Designing a minibinder against a nuclear transport factor 2 family protein

The target is a nuclear transport factor 2 family protein from Phenylobacterium sp.

Target sequence: MGIQENKALVERFCSFYGTSDFAAFRDMLADDLTWWINGKPHLFAGAGTMTKAQYIDMLRTNGGALEGGMTMTVVGMVAEGDRVAAELKSHAVTKAGKVYSNDYHILFELRDGKIVKVREYLDPMHGLEVFFG

Starting binder sequence: SEERRIFEEAGRLNREAQRLYMKVISGDPRDYRDEYEELRRRAEEAERRVREMVRRTRSDDPEIKYLLRESDSVINMAIKYIRKIKEELERA

In silico complex, binder last:
């Protein structure tokens, strides 16, 4: 796929965070997906590498702690070959009334119109403060 | 090393405690009573091992000093989340 098609795929993927359409999410991810999140795993349970099933399970669990959904806003993207680097911001409110508003840099690798490898960088301290604080 | 193994177990327990806490606040806490009891038992044993290791071990090796300090910090975090899970179960 070309660079513009890859950017469009990533933008479309990010739009599903605010929905309950986990089937659409699942269909955009390759079966052999690896999804890595930054951080020290001994300090932050979200950190480390997940399979497709593990990532989907994490999204469902975390979504259960939210009032409504989470919005992921694309700030900007650059692409080269089969890779897209995106800057994003999240917004959500927990059922306890805390605001979750993280900043992300996420590298997506694409294969055959699907996301196959992701390296997600965020602020783990904010995640810990909001969800576990 | 024994210190590394104790540190790694504390880290696993902290990750498991955080994950279980998320499940509990996201769903029905009563579904997780058995998982909580197993995690609590493992964490209490690990806490004893960390406390003993911190008390007994004397070393100028920076890696060992790191493992002692981080194990103490990490097991305290795990115990905090296990207490939070207990509180949620009592409210259910």
């Amino acid at each position: 796929m070309g660079i513009q098609e890859n950017k469009a795929l990533v933008e479309r993927f990010c739009s599903f965070y605010g929905t309950s359409d986990f089937a659409a999410f699942r269909d955009m991810l390759a079966d052999d997906l690896t999804w890595w999140i930054n951080g020290k795993p001994h300090l932050f349970a979200g950190a480390g590498t997940m399979t497709k099933a593990q990532y989907i399970d994490m999204l469902r669990t975390n979504g259960g702690a939210l009032e409504g959904g989470m919005t992921m806003t694309v700030v900007g993207m650059v692409a080269e070959g089969d890779r897209v680097a995106a800057e994003l911001k999240s917004h959500a409110v927990t059922k306890a009334g805390k605001v979750y508003s993280n900043d992300y840099h996420i590298l997506f690798e694409l294969r055959d119109g699907k996301i196959v490898k992701v390296r997600e960088y965020l602020d783990p301290m904010h995640g810990l403060e909001v969800f576990f604080g | 090393s024994e210190e590394r193994r104790i540190f790694e177990e504390a880290g696993r327990l902290n990750r498991e405690a955080q994950r279980l806490y998320m499940k509990v606040i996201s769903g029905d806490p009563r579904d997780y009573r058995d998982e909580y009891e197993e995690l609590r038992r493992r964490a209490e044993e690990a806490e004893r091992r960390v406390r003993e290791m911190v008390r007994r071990t004397r070393s100028d090796d920076p890696e060992i000093k790191y493992l002692l300090r981080e194990s103490d910090s990490v097991i305290n975090m795990a115990i905090k989340y296990i207490r939070k899970i207990k509180e949620e179960l009592e409210r259910a």

All structures here are computed models, and the binding outcomes drawn from them are predictions rather than measurements.

Step 1 is G11Q, and against the parent sequence, here the starting design, predicted binding is far weaker. G11, on the binder's first helix, just grazes target H42, while the glutamine variant cannot be placed reliably on the target. Glycine has no side chain, so it probably leaves room for the target loop that glutamine would crowd.

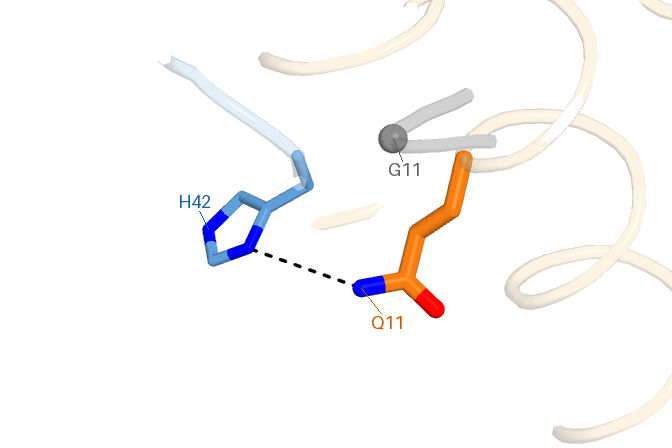
G11Q beside target H42, with the old residue in gray, the new one in orange and the target in blue. Each close-up shows one of several predicted models, with close polar atoms joined by dashes; the text counts only contacts that most of the models share.

With S26R in step 2, the binder is predicted to hold the target far less firmly. Binder S26 hydrogen-bonds to the backbone of target T61 and A65 and rests against G64. Arginine yields no dependable complex, perhaps because it is too long for a site so close to the target backbone.

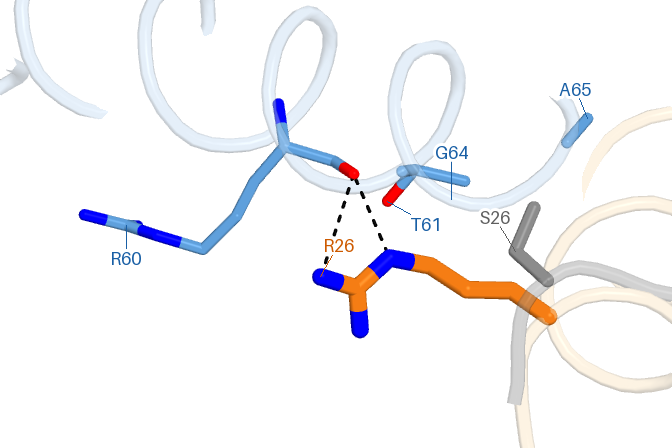
S26R with target R60, T61, G64 and A65.

With Y36K in step 3, the binder is expected to bind more avidly, and this variant becomes the parent sequence. Position 36 lies on the binder's second helix, where neither residue keeps contact with the target. Binder S26 even loses its hydrogen bond to target T61, so the contacts do not explain the gain.

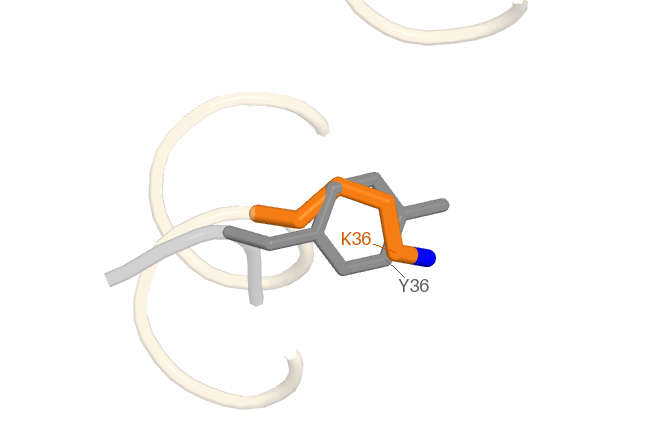
Y36K, with no target residue near enough to show.

In step 4, Y66T/M77L/K84D pushes predicted binding sharply downward. On the binder's third helix, Y66 brushes target H42, M77 lies against target L43, and K84 hydrogen-bonds to the backbone of target G133. The variant has no clear binding mode. Aspartate cannot replace lysine as a hydrogen-bond donor, but any of the three substitutions could be responsible.

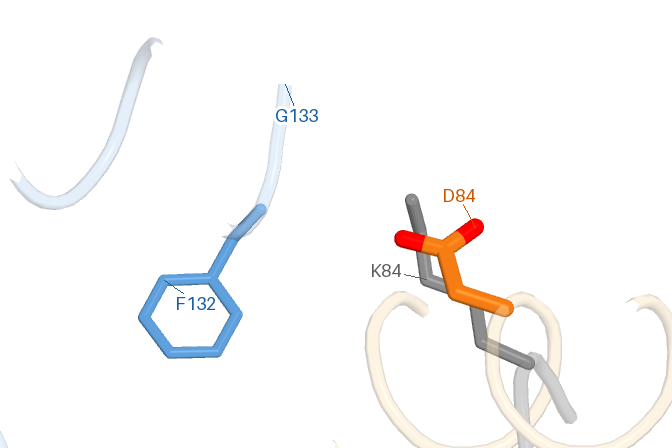
K84D with target F132 and G133.

Step 5 sets I25P against the parent sequence: far weaker in the prediction. Binder I25 lightly touches target A65 and F131. Proline instead sits against target A65 and K95, while binder S26 loses its packing on target T61. Proline lacks the backbone amide hydrogen that a helix uses, so it may distort this end of the first helix.

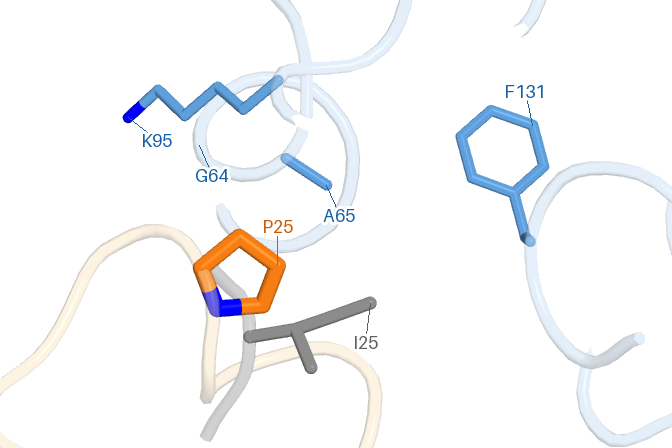
I25P among target G64, A65, K95 and F131.

With R15Y/Q18E/E70A in step 6, the modeled binder holds the target far less firmly. Binder R15 lies against target P41 and A45, and binder E70 grazes target H42. Binder Q18 hydrogen-bonds to the backbone of target L43 and A45 and contacts F132. The variant finds no convincing position. Glutamate lacks glutamine's donor group, a plausible cause, although Q18E is not tested alone.

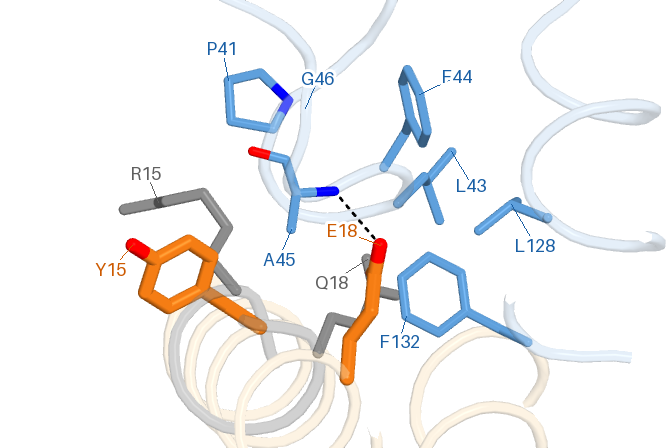
Q18E and R15Y with target residues including P41, L43, A45 and F132.

With R5A in step 7, the prediction is that the binder may well bind just as before. Neither residue at this early first-helix position keeps contact with the target, which fits the neutral result. The parent sequence retains R5.

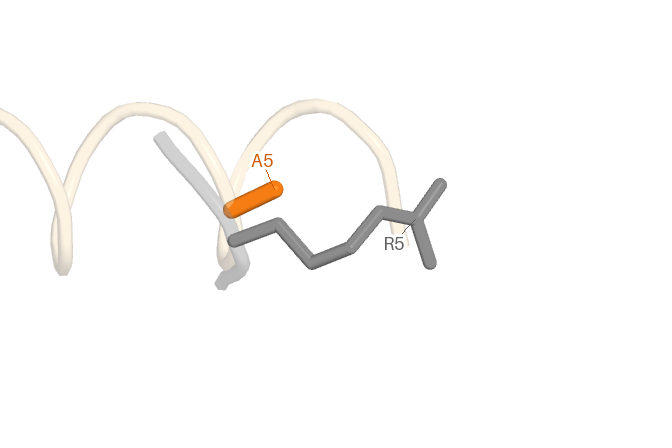
R5A, with no target residue within drawing range.

In step 8, K80R basically leaves predicted binding where it is. Both side chains are long and positively charged, and neither engages the target steadily from this spot on the third helix. The substitution is not kept.

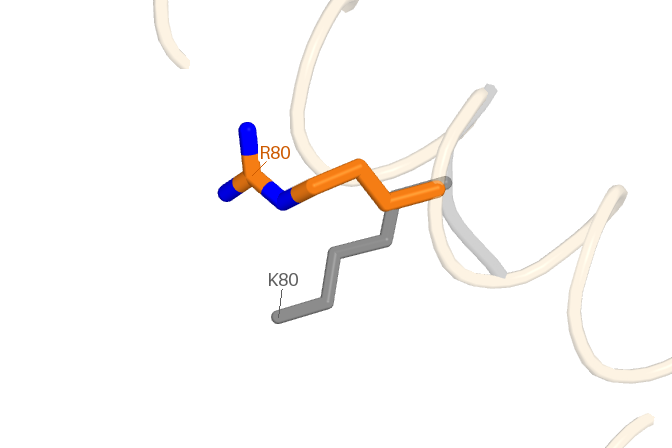
K80R, with no target residue close enough to appear.

Step 9 compares Y21P/M22E/S26L with the parent sequence: predicted binding is far weaker. Binder Y21 leans on target F132, M22 on target T61, F131 and F132, and S26 on target T61 and G64. No reliable complex emerges afterward. A proline within the helix, a charge beside aromatic rings and extra bulk near the target backbone could each contribute.

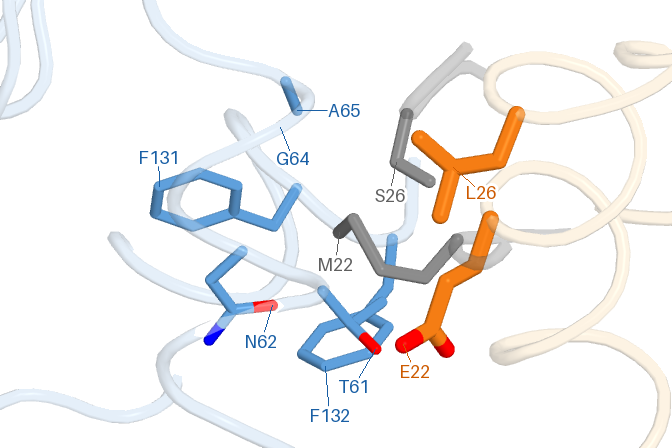
M22E and S26L with target T61, N62, G64, A65, F131 and F132.

Step 10 tries G11Q again, now alongside K36, and the binder is predicted to hold the target far less firmly. The glancing contact of glycine with target H42 once more gives way to an uncertain placement, supporting the inference that space here is tight.

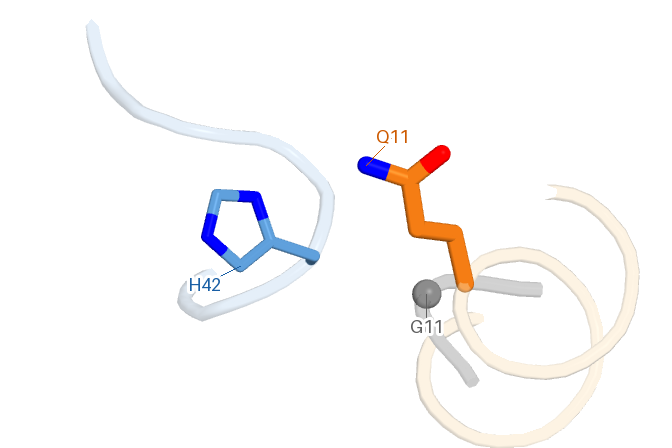
G11Q next to target H42.

With V74P in step 11, the binder is expected to bind much less avidly. V74, on the binder's third helix, only skims target H42 and L43, yet the proline variant cannot be docked with confidence. Disruption of the helix seems a likelier cause than the loss of such light contacts.

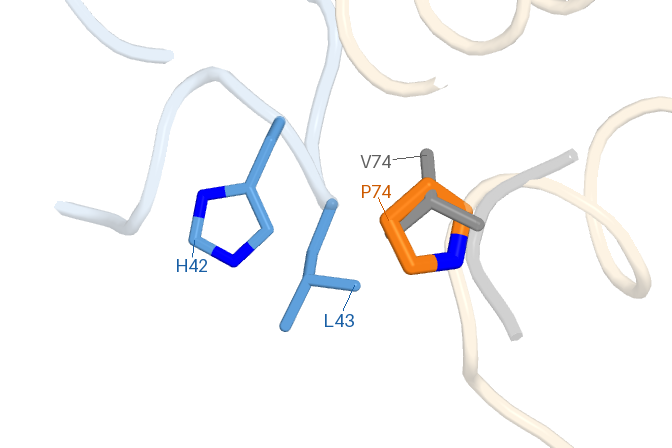
V74P with target H42 and L43.

In step 12, I25L/S73K/V74S pushes predicted binding upward, and all three substitutions join the parent sequence. Binder L25 remains in light contact with target A65 and F131 and now brushes G64. Binder K73 lies against target L43, where S73 had no steady contact, and S74 replaces valine's faint touch with a hydrogen bond to the backbone of target H42. Elsewhere, binder E70 gains packing against that histidine, while binder R19 loses a hydrogen bond to the backbone of target A45. Lysine's hydrocarbon stem suits a leucine neighbor, and a small hydroxyl suits exposed loop backbone, but the gain cannot be assigned to any one substitution.

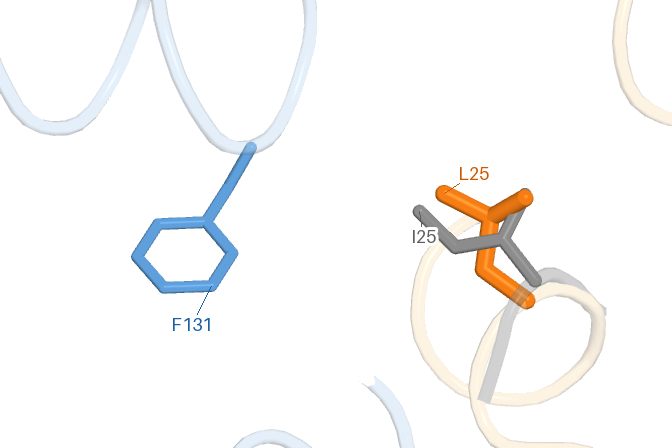
I25L beside target F131.

Step 13 sets R19K against the parent sequence: about equivalent in the prediction. On the first helix, arginine grazes target A45, whereas lysine settles against it. The closer contact brings no evident benefit, and binder R19 stays.

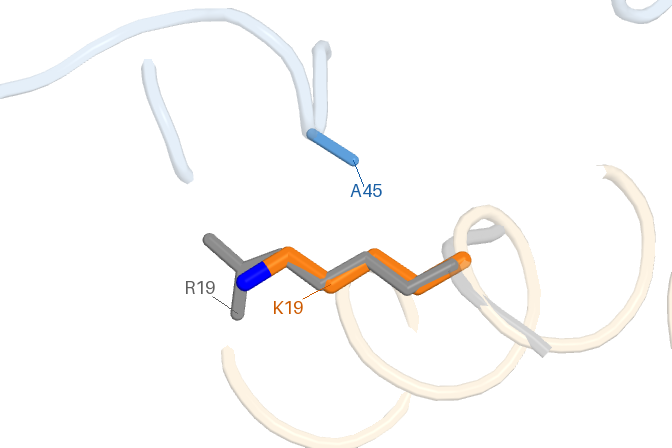
R19K beside target A45.

With S26T in step 14, the binder is predicted to hold the target about as firmly. Serine contacts target T61 and G64, and threonine shifts to G64 and A65. The site appears to accept a small hydroxyl-bearing residue far more readily than arginine. Serine is retained.

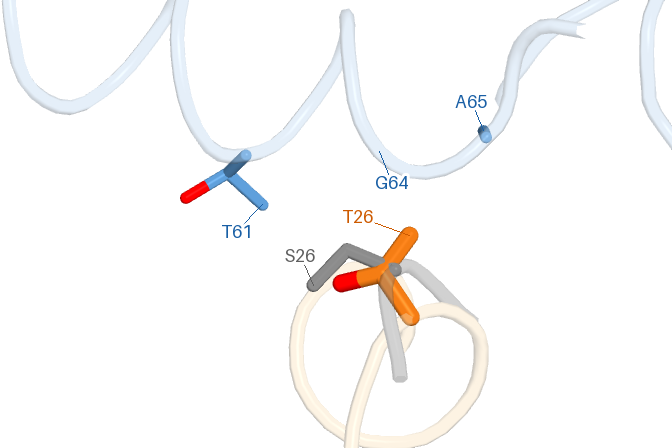
S26T with target T61, G64 and A65.

With K84F in step 15, the modeled binder may well bind much as before. Binder K84 at this stage only brushes target F132, and phenylalanine merely skims F132 and G133. An aromatic ring apparently finds little to pack against here, and it is not carried forward.

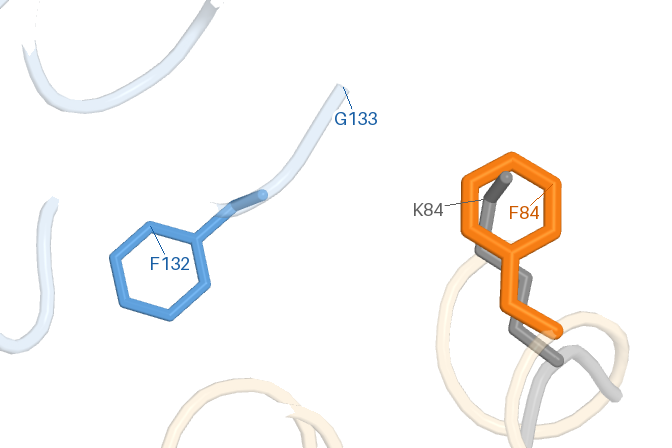
K84F with target F132 and G133.

In step 16, Y21L pushes predicted binding upward and enters the parent sequence. Leucine preserves tyrosine's contact with target F132, and binder L25, one helical turn away, now packs against that ring too. The smaller, wholly nonpolar side chain may let F132 settle more snugly against the two leucines.

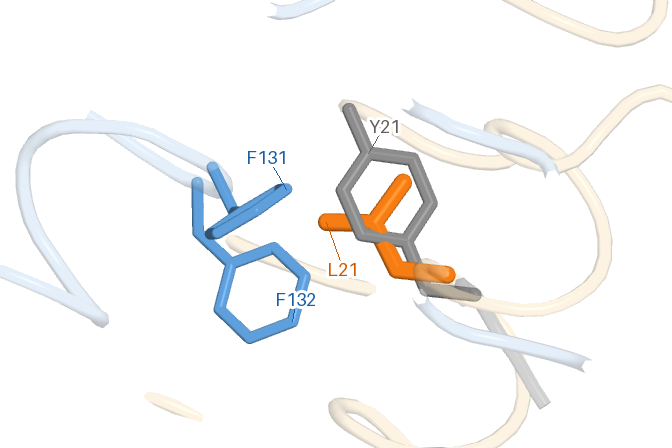
Y21L with target F131 and F132.

Step 17 compares K84R with the parent sequence: predicted binding is roughly equivalent. Lysine now rests against target F132, and arginine replaces that packing with a hydrogen bond to the same residue's backbone. The exchange seems to be an even one, and binder K84 remains.

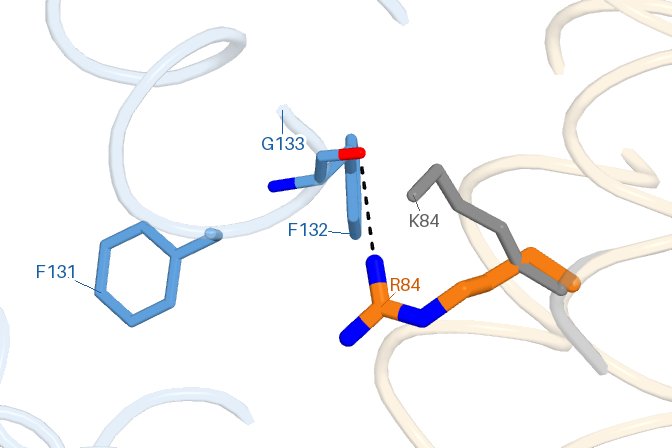
K84R with target F131, F132 and G133.

With R19Q in step 18, the binder is expected to hold the target about as firmly. Both residues make only marginal contact with target A45, suggesting that a positive charge matters little here. The parent sequence is unchanged.

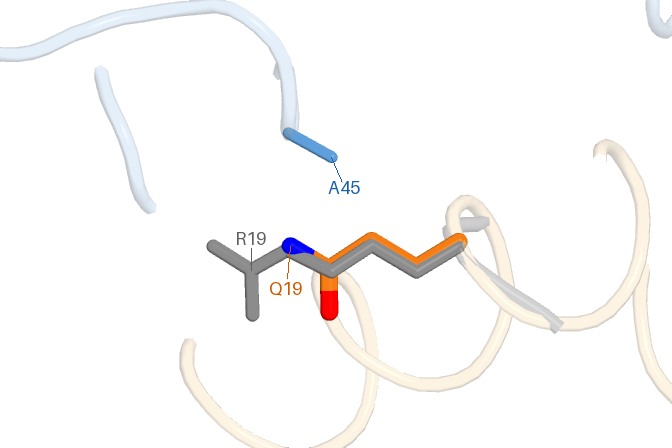
R19Q beside target A45.

With L21N in step 19, the binder is predicted to bind less avidly, so leucine stays. Where leucine sits against target F132, asparagine only grazes F131 and F132, and binder L25 loses its packing on F132 as well. Asparagine is close to leucine in size but polar, which suggests that leucine's advantage over tyrosine depends on nonpolar character and not simply on being smaller.

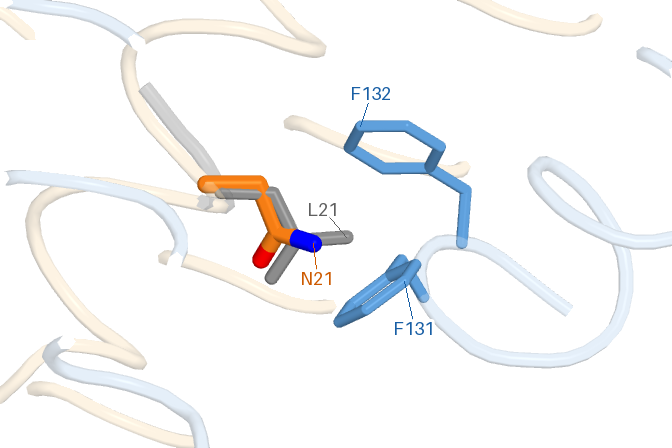
L21N with target F131 and F132.

The best design carries Y21L/I25L/Y36K/S73K/V74S. It is predicted to bind far better than the starting design, and its interface is modeled with confidence.

Final binder sequence: SEERRIFEEAGRLNREAQRLLMKVLSGDPRDYRDEKEELRRRAEEAERRVREMVRRTRSDDPEIKYLLRESDKSINMAIKYIRKIKEELERA

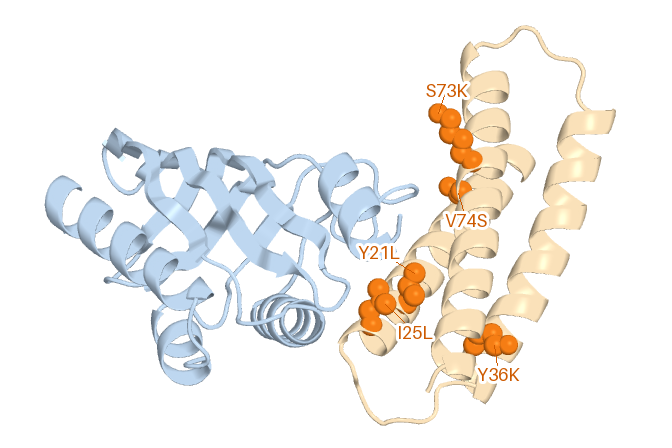
The final complex, with the target in pale blue, the binder in pale orange and the side chains that differ from the start as orange spheres.

The predictions favor a binder whose first and third helices cover two parts of the target. One is the loop from P41 to A45, which offers backbone groups to polar side chains. Binder N14 and S74 hydrogen-bond to the backbone of target H42, R15 to that of target P41, and Q18 to that of target L43 and A45. Binder F7 and E70 lie against target H42, with E70 also hydrogen-bonding to it, while the long chains of binder K73 and M77 cover target L43.

The other part centers on target F132 and favors nonpolar packing, supplied by binder L21, M22, L25 and Y81, with K84 alongside. Leucine at binder position 21 fares better than either tyrosine or asparagine. Binder M22 also reaches target T61, N62 and F131, and a small serine or threonine at binder position 26 fits beside target G64.

The single substitutions tried at binder positions 5, 19, 80 and 84 change little, and lysine at 36 is favored for reasons the contacts do not reveal. The predictions argue against glutamine in place of binder G11, arginine at 26, a small polar residue at 21 and proline within the contacting helices. Acidic residues at binder positions 18, 22 and 84 also deserve caution, although each is tested only together with other substitutions.